# A minibinder for human threonylcarbamoyl-AMP synthase

We began with a 65-residue minibinder that had no dependable predicted position on its target, the YrdC-like domain of human threonylcarbamoyl-AMP synthase. All structures and binding outcomes here were computed, and none came from an assay.

Starting design: MRRFPAEAFWTPSERLGPQERRRRTRERYARAFLKHFGPGLSPEERAELRAYLRENGFEVPPESQ

Target: TEALRAAVAELRAGAVVAVPTDTLYGLACAASCSAALRAVYRLKGRSEAKPLAVCLGRVADVYRYCRVRVPEGLLKDLLPGPVTLVMERSEELNKDLNPFTPLVGIRIPDHAFMQDLAQMFEGPLALTSANLSSQASSLNVEEFQDLWPQLSLVIDGGQIGDGQSPECRLGSTVVDLSVPGKFGIIRPGCA

In silico complex, binder last:
């Protein structure tokens, strides 16, 4: 639709776009665009030691960008969903994305807009929460309106969740799948 | 800066209330981990996943899984 086409165009131009997800509002940019990655860190005041997640459109795409050490059935049981899966990155990902680690956190949000966006974009999207690094996560677009002047586009998907408890703002659950035969919870989330 | 309202169609999961969506996600994840990591889970991890399913009213897989 018009919103999807506009978002894809801005992402391809190297811009930063605010988007709704299944857990929180996020900031997205083309993972292949190193200037856009730097802009996200600058915009958030985020330490460059902290990684960005990578949003993909399909489970099949995970095999392009990650060394998958788990059964495909597990990926299909977990994705799409409010989870970030940490796996070893492949050489296909921009070396400037999270250059301090061989690992990458993968998201396929359980959110129609985000799935359509990632699929239409046809490449990896860097994704992080839409808030200054020291501040709480955002469940509606007004909660990060101080960031709006620095964004090319804001996709307003309305209120995420009910906003009634601190658990609503936890974000995705982060699961380490990088060690064959084992899993670990790196960060509990809303799931 | 341009602002688009995303009044686009929601996924079926988005039409569930937040509590039911969370409940179904928890079931899916507990079952997935039991199914795929069963032999590698500690007895405590297995018991926690099984208890979680039971407490949320879902069918608990047999111990042989």

A script chose the swaps, and each design was built from and compared with the best so far, which we'll call the reference. Residues belong to the binder unless marked as the target's.

## The N-terminal strand and its neighbours

The first design, p.Phe4Leu with p.Arg22Leu, was predicted to improve binding slightly, and it became the reference. The binder now took up a definite position. In its strand, Leu4 rested against target Glu2, Ala3 and Leu153 and made backbone hydrogen bonds with target Val154 and Asp156. In its first helix, Leu22 met target Cys190 and Ala191. Leucine plausibly suited both patches, but neither swap was tested alone.

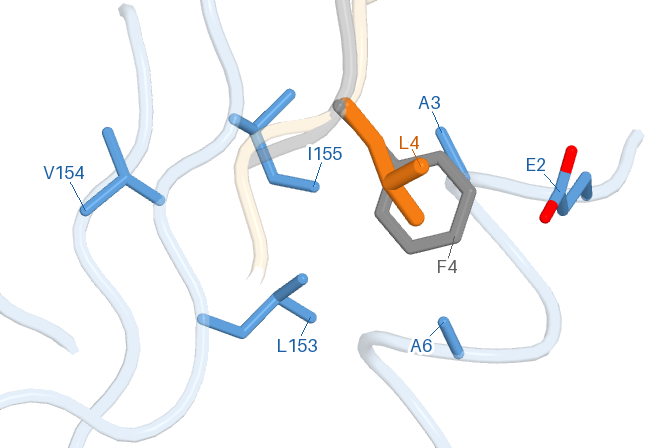
The p.Phe4Leu swap, old side chain gray and new orange, with target residues including Glu2, Ala3 and Leu153 in blue. Throughout, dashed lines are the polar contacts of just the one model drawn; some don't hold up in repeat predictions, and the text doesn't count them.

With p.Arg2Met, p.Thr11Lys, p.Ser13Tyr and p.Ala32Tyr, affinity was estimated to be lower than the reference's. Arg2 had formed a salt bridge with target Glu2, Thr11 and Ser13 had hydrogen-bonded to target Asp110, and Ala32 had touched target Asp77. Replacing the three polar partners may have hurt, but the new complex was too uncertain to tell.

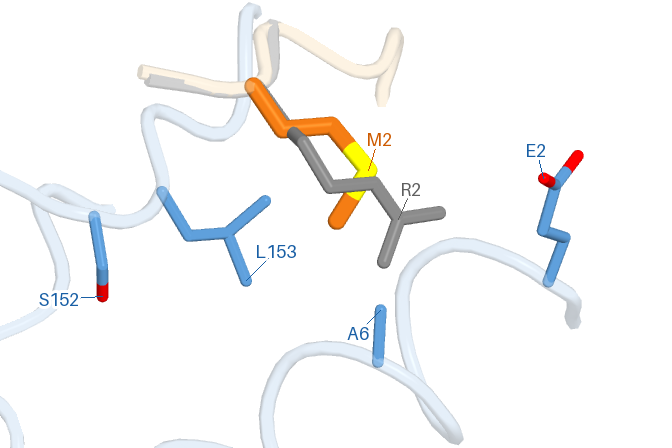
The p.Arg2Met swap near target Glu2, Ser152 and Leu153.

For p.Phe9Leu alone, the computation gave slightly weaker binding. Phe9, in the loop after the strand, had only grazed target Ala112, and the variant could not be placed reliably, so the contacts offered no explanation.

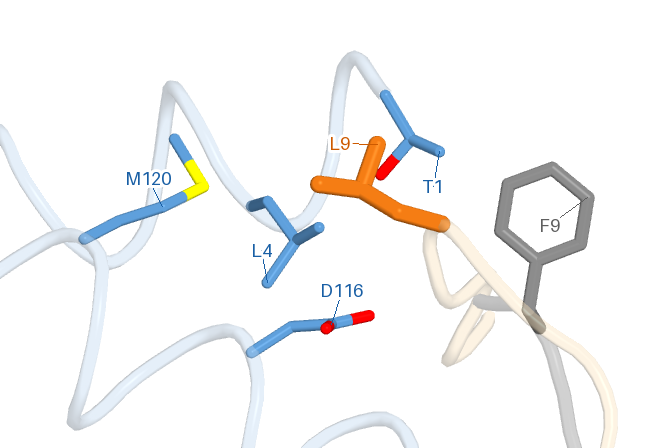
The p.Phe9Leu swap near target Thr1, Leu4 and Asp116, with the old binder overlaid on the new pose.

The p.Glu7Asp swap was predicted to make essentially no difference to binding. It shortened an acidic loop residue that had scarcely reached target Thr1, and left the binder's placement uncertain.

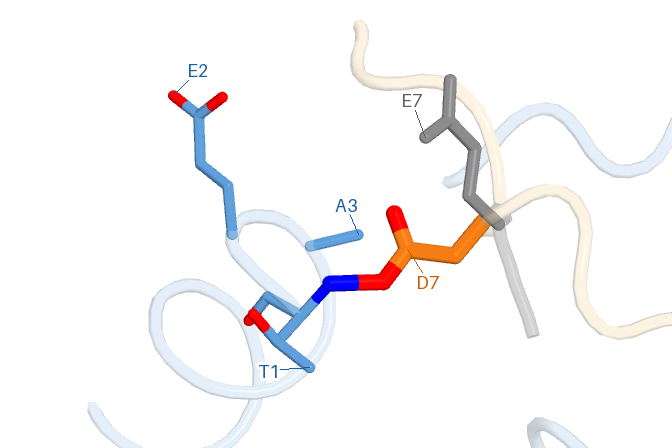
The p.Glu7Asp swap beside target Thr1, Glu2 and Ala3.

The affinity of the p.Met1Phe and p.Pro5His design was estimated to fall below the reference's. Met1 had nestled against target Trp148, Leu151 and Val154, while Pro5 had skimmed target Ala3, Ile155 and Asp156. A rigid ring may have fitted that greasy patch less well than flexible methionine, but no clear arrangement emerged, and either swap could have been responsible.

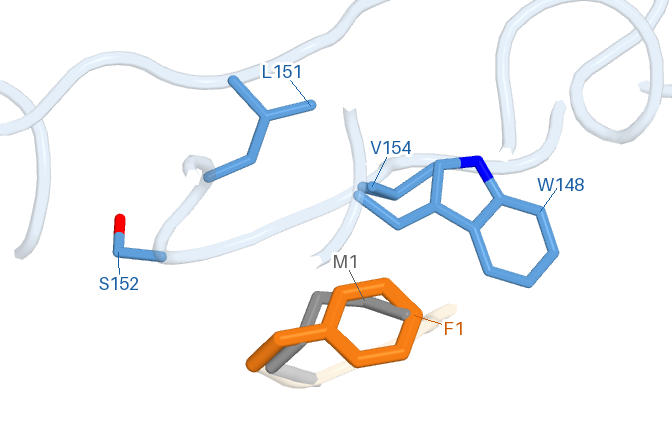
The p.Met1Phe swap with target Trp148, Leu151 and Val154.

## The loop and the far end of the first helix

With p.Glu7Asp, p.Trp10Pro, p.Leu22Tyr and p.His36Phe together, computed binding was essentially unaltered. Both loop positions stayed at the fringe of the interface, and Tyr22 touched target Cys190 but not Ala191. Phe36 kept histidine's contacts with target Gly73 and Leu74 and added target Pro71, but could not hydrogen-bond to target Asp77. Extra packing may have offset the lost polar contacts.

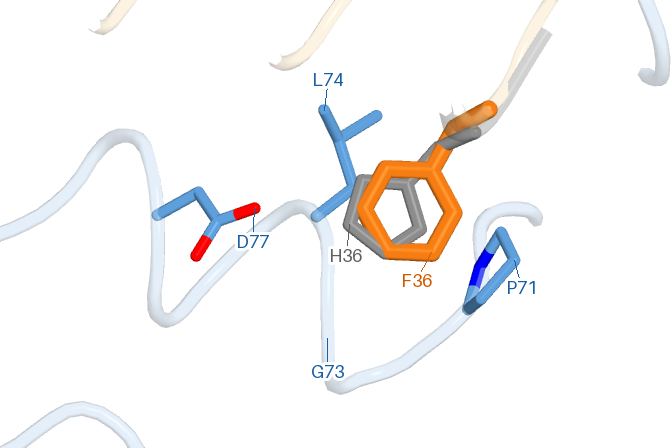
The p.His36Phe swap among target Pro71, Gly73, Leu74 and Asp77.

Next, p.Glu14Thr left predicted binding much as it was. In the loop, Glu14 had leaned on target His111 and hydrogen-bonded to the backbone of target Ala112, whereas the shorter threonine made no lasting contact. Thr11 and Ser13 also let go of target Asp110. New packing by Arg3 and Phe9 perhaps compensated.

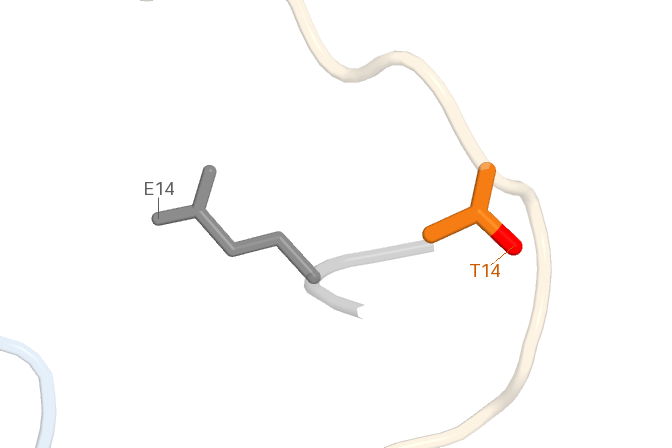
The p.Glu14Thr swap, with the old binder overlaid on the new pose.

A design carrying p.Leu4Pro, p.Ala6Arg, p.Phe9Pro and p.Phe37Tyr had an estimated affinity close to the reference's. Leu4 and Ala6 had paired with the target's backbone, and Phe37 had lain against target Leu74, Phe183 and their neighbours. Since proline lacks the amide hydrogen used in strand pairing, we might have expected a penalty. With no trustworthy model of the complex, the result went unexplained.

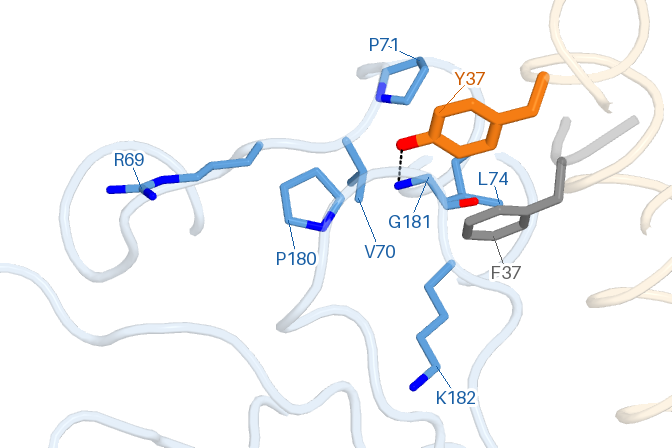
The p.Phe37Tyr swap near target Pro71, Leu74, Gly181 and Lys182.

For p.Glu7Asp, p.Phe9Leu, p.Trp10Lys and p.Gly17Ser, the computation gave slightly tighter binding, and all four passed into the new reference. Asp7 now hydrogen-bonded to target Thr1 and the backbone of target Glu2 and Ala3, at the start of a helix, where free amide groups welcome a carboxylate. Leu9 and Lys10 only brushed target Ala112, and Ser17 had no regular partner. It was tempting to credit Asp7, but that swap alone had been neutral, so the gain belonged to the combination.

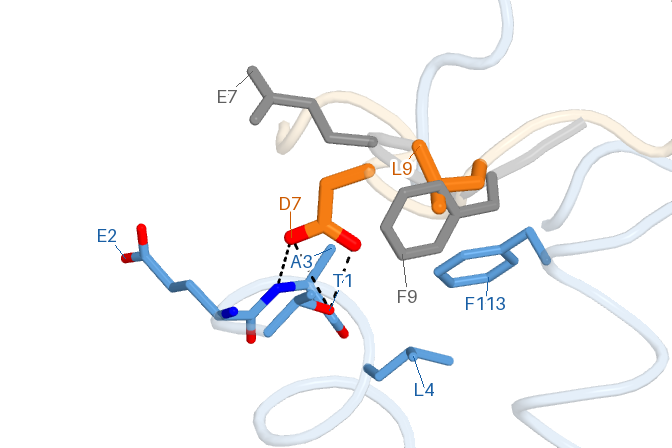
The p.Glu7Asp and p.Phe9Leu swaps with target Thr1, Glu2, Ala3 and Phe113.

Together, p.Ala6Tyr, p.Asp7Met, p.Leu9Ser and p.Thr11Tyr were predicted to impair binding. Tyr6 kept its backbone pairing and reached target His111, while positions 9 and 11 stayed by target Ala112. Met7, however, lost aspartate's hydrogen bonds, Ala8 left target Ala112 and Phe113, and Arg2 moved its salt bridge from target Glu2 to target Glu10. The bulkier residues may have unseated the loop.

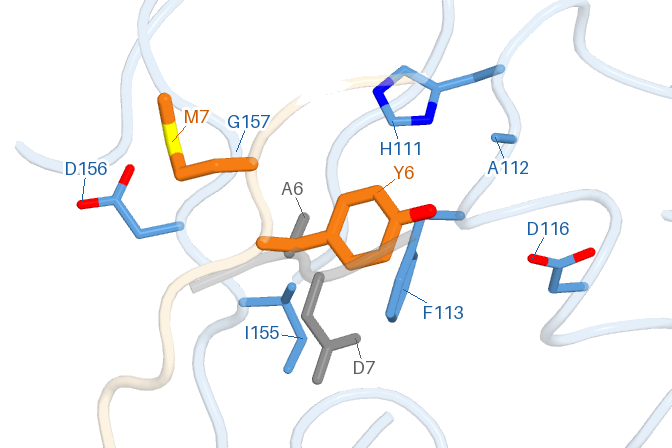
The p.Ala6Tyr and p.Asp7Met swaps near target His111, Phe113 and Asp156.

## The hydrophobic patches

The p.Met1Leu design's affinity was estimated to be near that of the reference. Leucine held the same target residues, Trp148, Leu151 and Val154, and added target Leu153, suggesting that either aliphatic side chain could serve this patch.

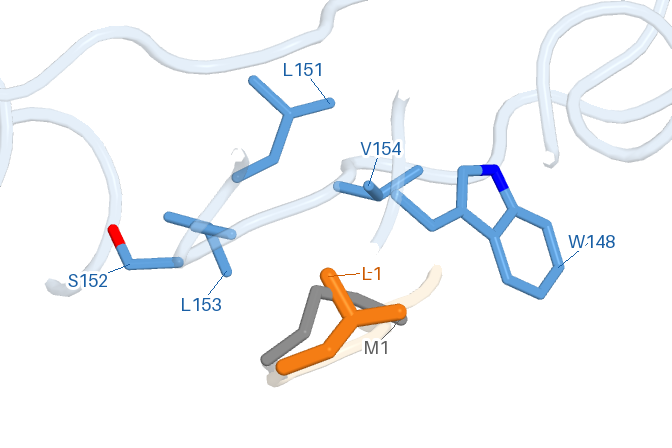
The p.Met1Leu swap against target Trp148, Leu151, Leu153 and Val154.

With p.Glu14Leu and p.Phe33Leu, binding was computed to be slightly weaker. From the first helix, Phe33 had spanned target Leu78, Val175 and Phe183, but leucine reached only the last. Leu14 lost the hydrogen bond to target Ala112, and Asp7 parted from target Thr1. Position 14 had tolerated threonine earlier, which made the missing ring a reasonable suspect, though an unproven one.

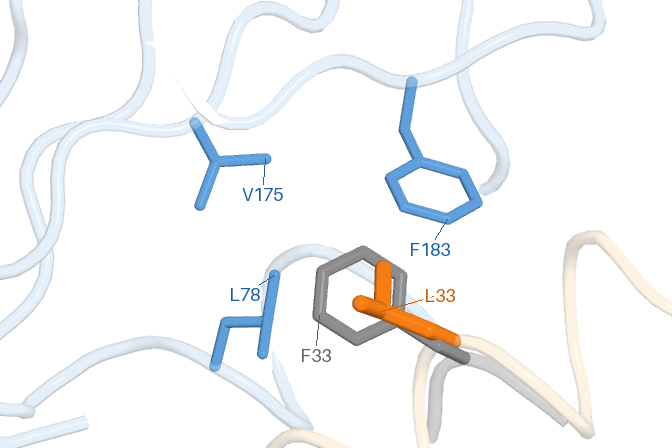
The p.Phe33Leu swap facing target Leu78, Val175 and Phe183.

## The helical face

The p.Thr25His swap was predicted to improve binding by a wide margin, and this design became the reference. Midway along the first helix, threonine had touched only target Pro82. Histidine kept that contact and also reached target Asp110, lying against it and forming a hydrogen bond. Further along, Arg28 gained contact with target Leu78, and Phe33 with target Ile185. A ring that can donate a hydrogen bond seemed well matched to a proline beside an acid, although a better-seated helix may also have contributed.

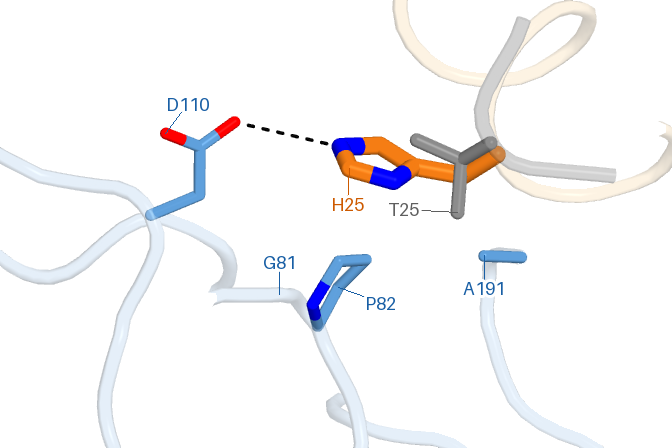
The p.Thr25His swap with target Gly81, Pro82, Asp110 and Ala191.

With p.His36Trp, p.Ala47Arg, p.Leu49Gln and p.Asn56His, estimated affinity was lower than the reference's. Trp36 retained histidine's partners and added target Pro71. In the second helix, Arg47 stayed clear of the target, Gln49 remained on target Phe183, and His56 on target Ile185. Polar glutamine may have been a poor neighbour for that aromatic ring, and Asp7 and Arg21 lost hydrogen bonds, but no single cause stood out.

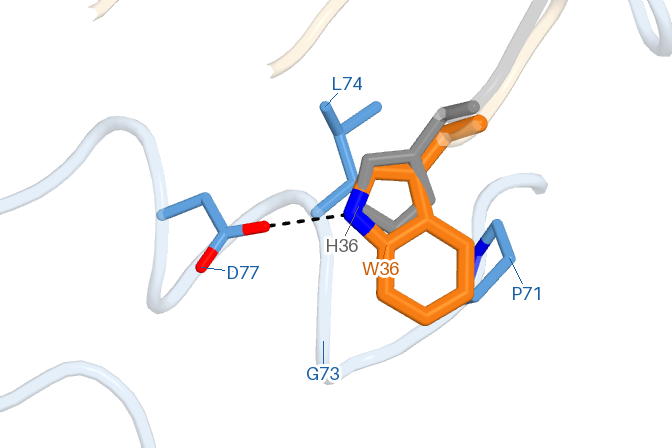
The p.His36Trp swap among target Pro71, Gly73, Leu74 and Asp77.

For p.His25Val with p.Asn56Gln, computed binding hardly changed. Gln56 stayed on target Ile185, while Val25 sat against target Pro82 and Ala191 with no bond to target Asp110. Arg21 also released that aspartate, and Thr11 picked it up. A hydrogen bond from position 25 therefore seemed dispensable here. Valine is about threonine's size, so bulk could not explain the pattern either, and nonpolar packing perhaps offered another way to fit.

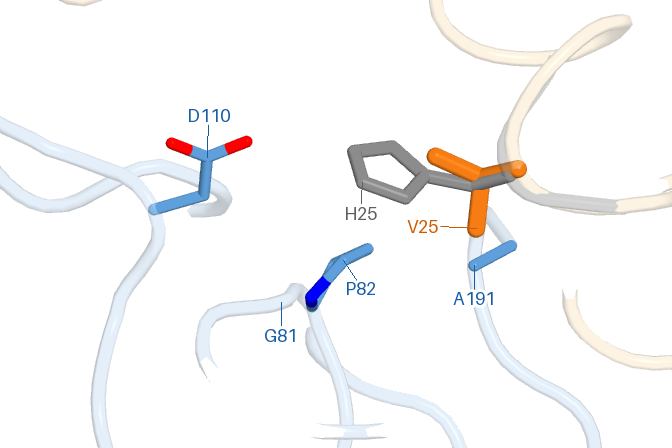
The p.His25Val swap near target Pro82, Asp110 and Ala191.

Combining p.Leu9Asp, p.Ser13Asn, p.Tyr29His and p.Asn56Leu had no real effect on modelled binding. Positions 9, 13 and 56 kept their partners. Like tyrosine, His29 covered target Leu78, Pro82 and Val83, but its hydrogen bond went to the backbone of target Ala191 instead of target Leu78. Thr11 again replaced Arg21 at target Asp110, so the exchanges may have balanced.

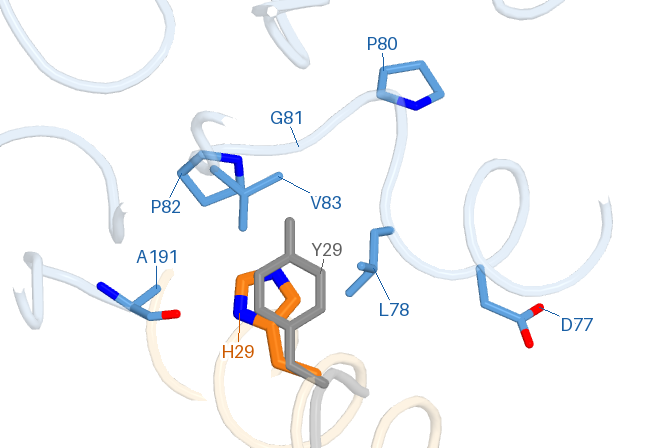
The p.Tyr29His swap with target Leu78, Pro82, Val83 and Ala191.

The p.His25Gln design's affinity was estimated to be close to the reference's. Glutamine preserved both the contact with target Pro82 and the hydrogen bond to target Asp110, implying that the ring itself was unnecessary.

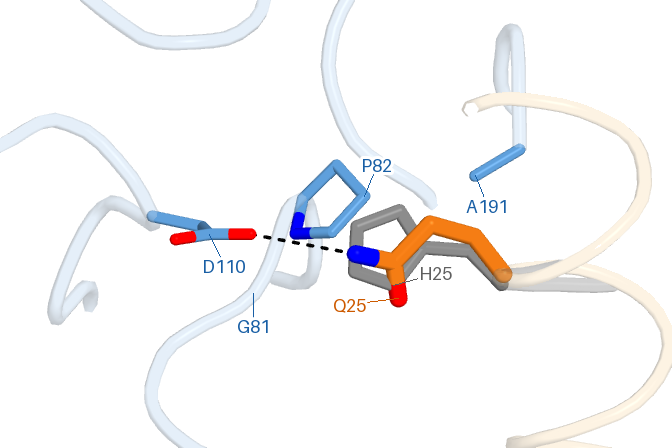
The p.His25Gln swap beside target Gly81, Pro82 and Asp110.

## The whole interface

The best design overall was the one that introduced p.Thr25His, on top of p.Phe4Leu, p.Glu7Asp, p.Phe9Leu, p.Trp10Lys, p.Gly17Ser and p.Arg22Leu. It had a well-defined modelled interface and was predicted to bind far better than the start.

Final design: MRRLPADALKTPSERLSPQERLRRHRERYARAFLKHFGPGLSPEERAELRAYLRENGFEVPPESQ

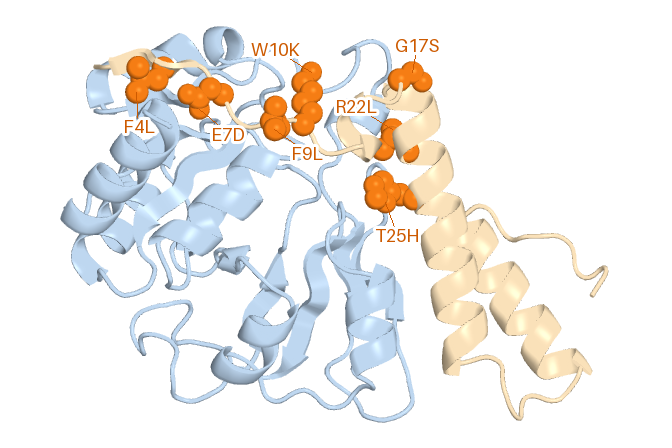
The final complex, with the target pale blue, the binder pale orange and the side chains that differ from the start as orange spheres.

So what did this target want? At the binder's N-terminus, the predictions favored backbone pairing with target Ser152, Val154 and Asp156, supported by methionine or leucine at position 1, arginines at 2 and 3 facing target acids, and leucine at 4. In the loop they favored compact residues, with Ala6 and Ala8 on target Phe113 and Asp7 by target Thr1.

Along the first helix, position 25 gave the largest predicted gain. Histidine or glutamine there bridged target Pro82 and Asp110, and valine did about as well in one combination. Around it, the favored designs had leucine at 22, a hydrogen-bonding ring at 29, and Phe33, Phe37 and Leu49 gathered on target Phe183.

The predictions argued against keeping threonine at 25. More tentatively, because these swaps came in groups, they also discouraged removing Arg2, putting phenylalanine at 1, crowding the loop with large side chains, shrinking Phe33 or making position 49 polar.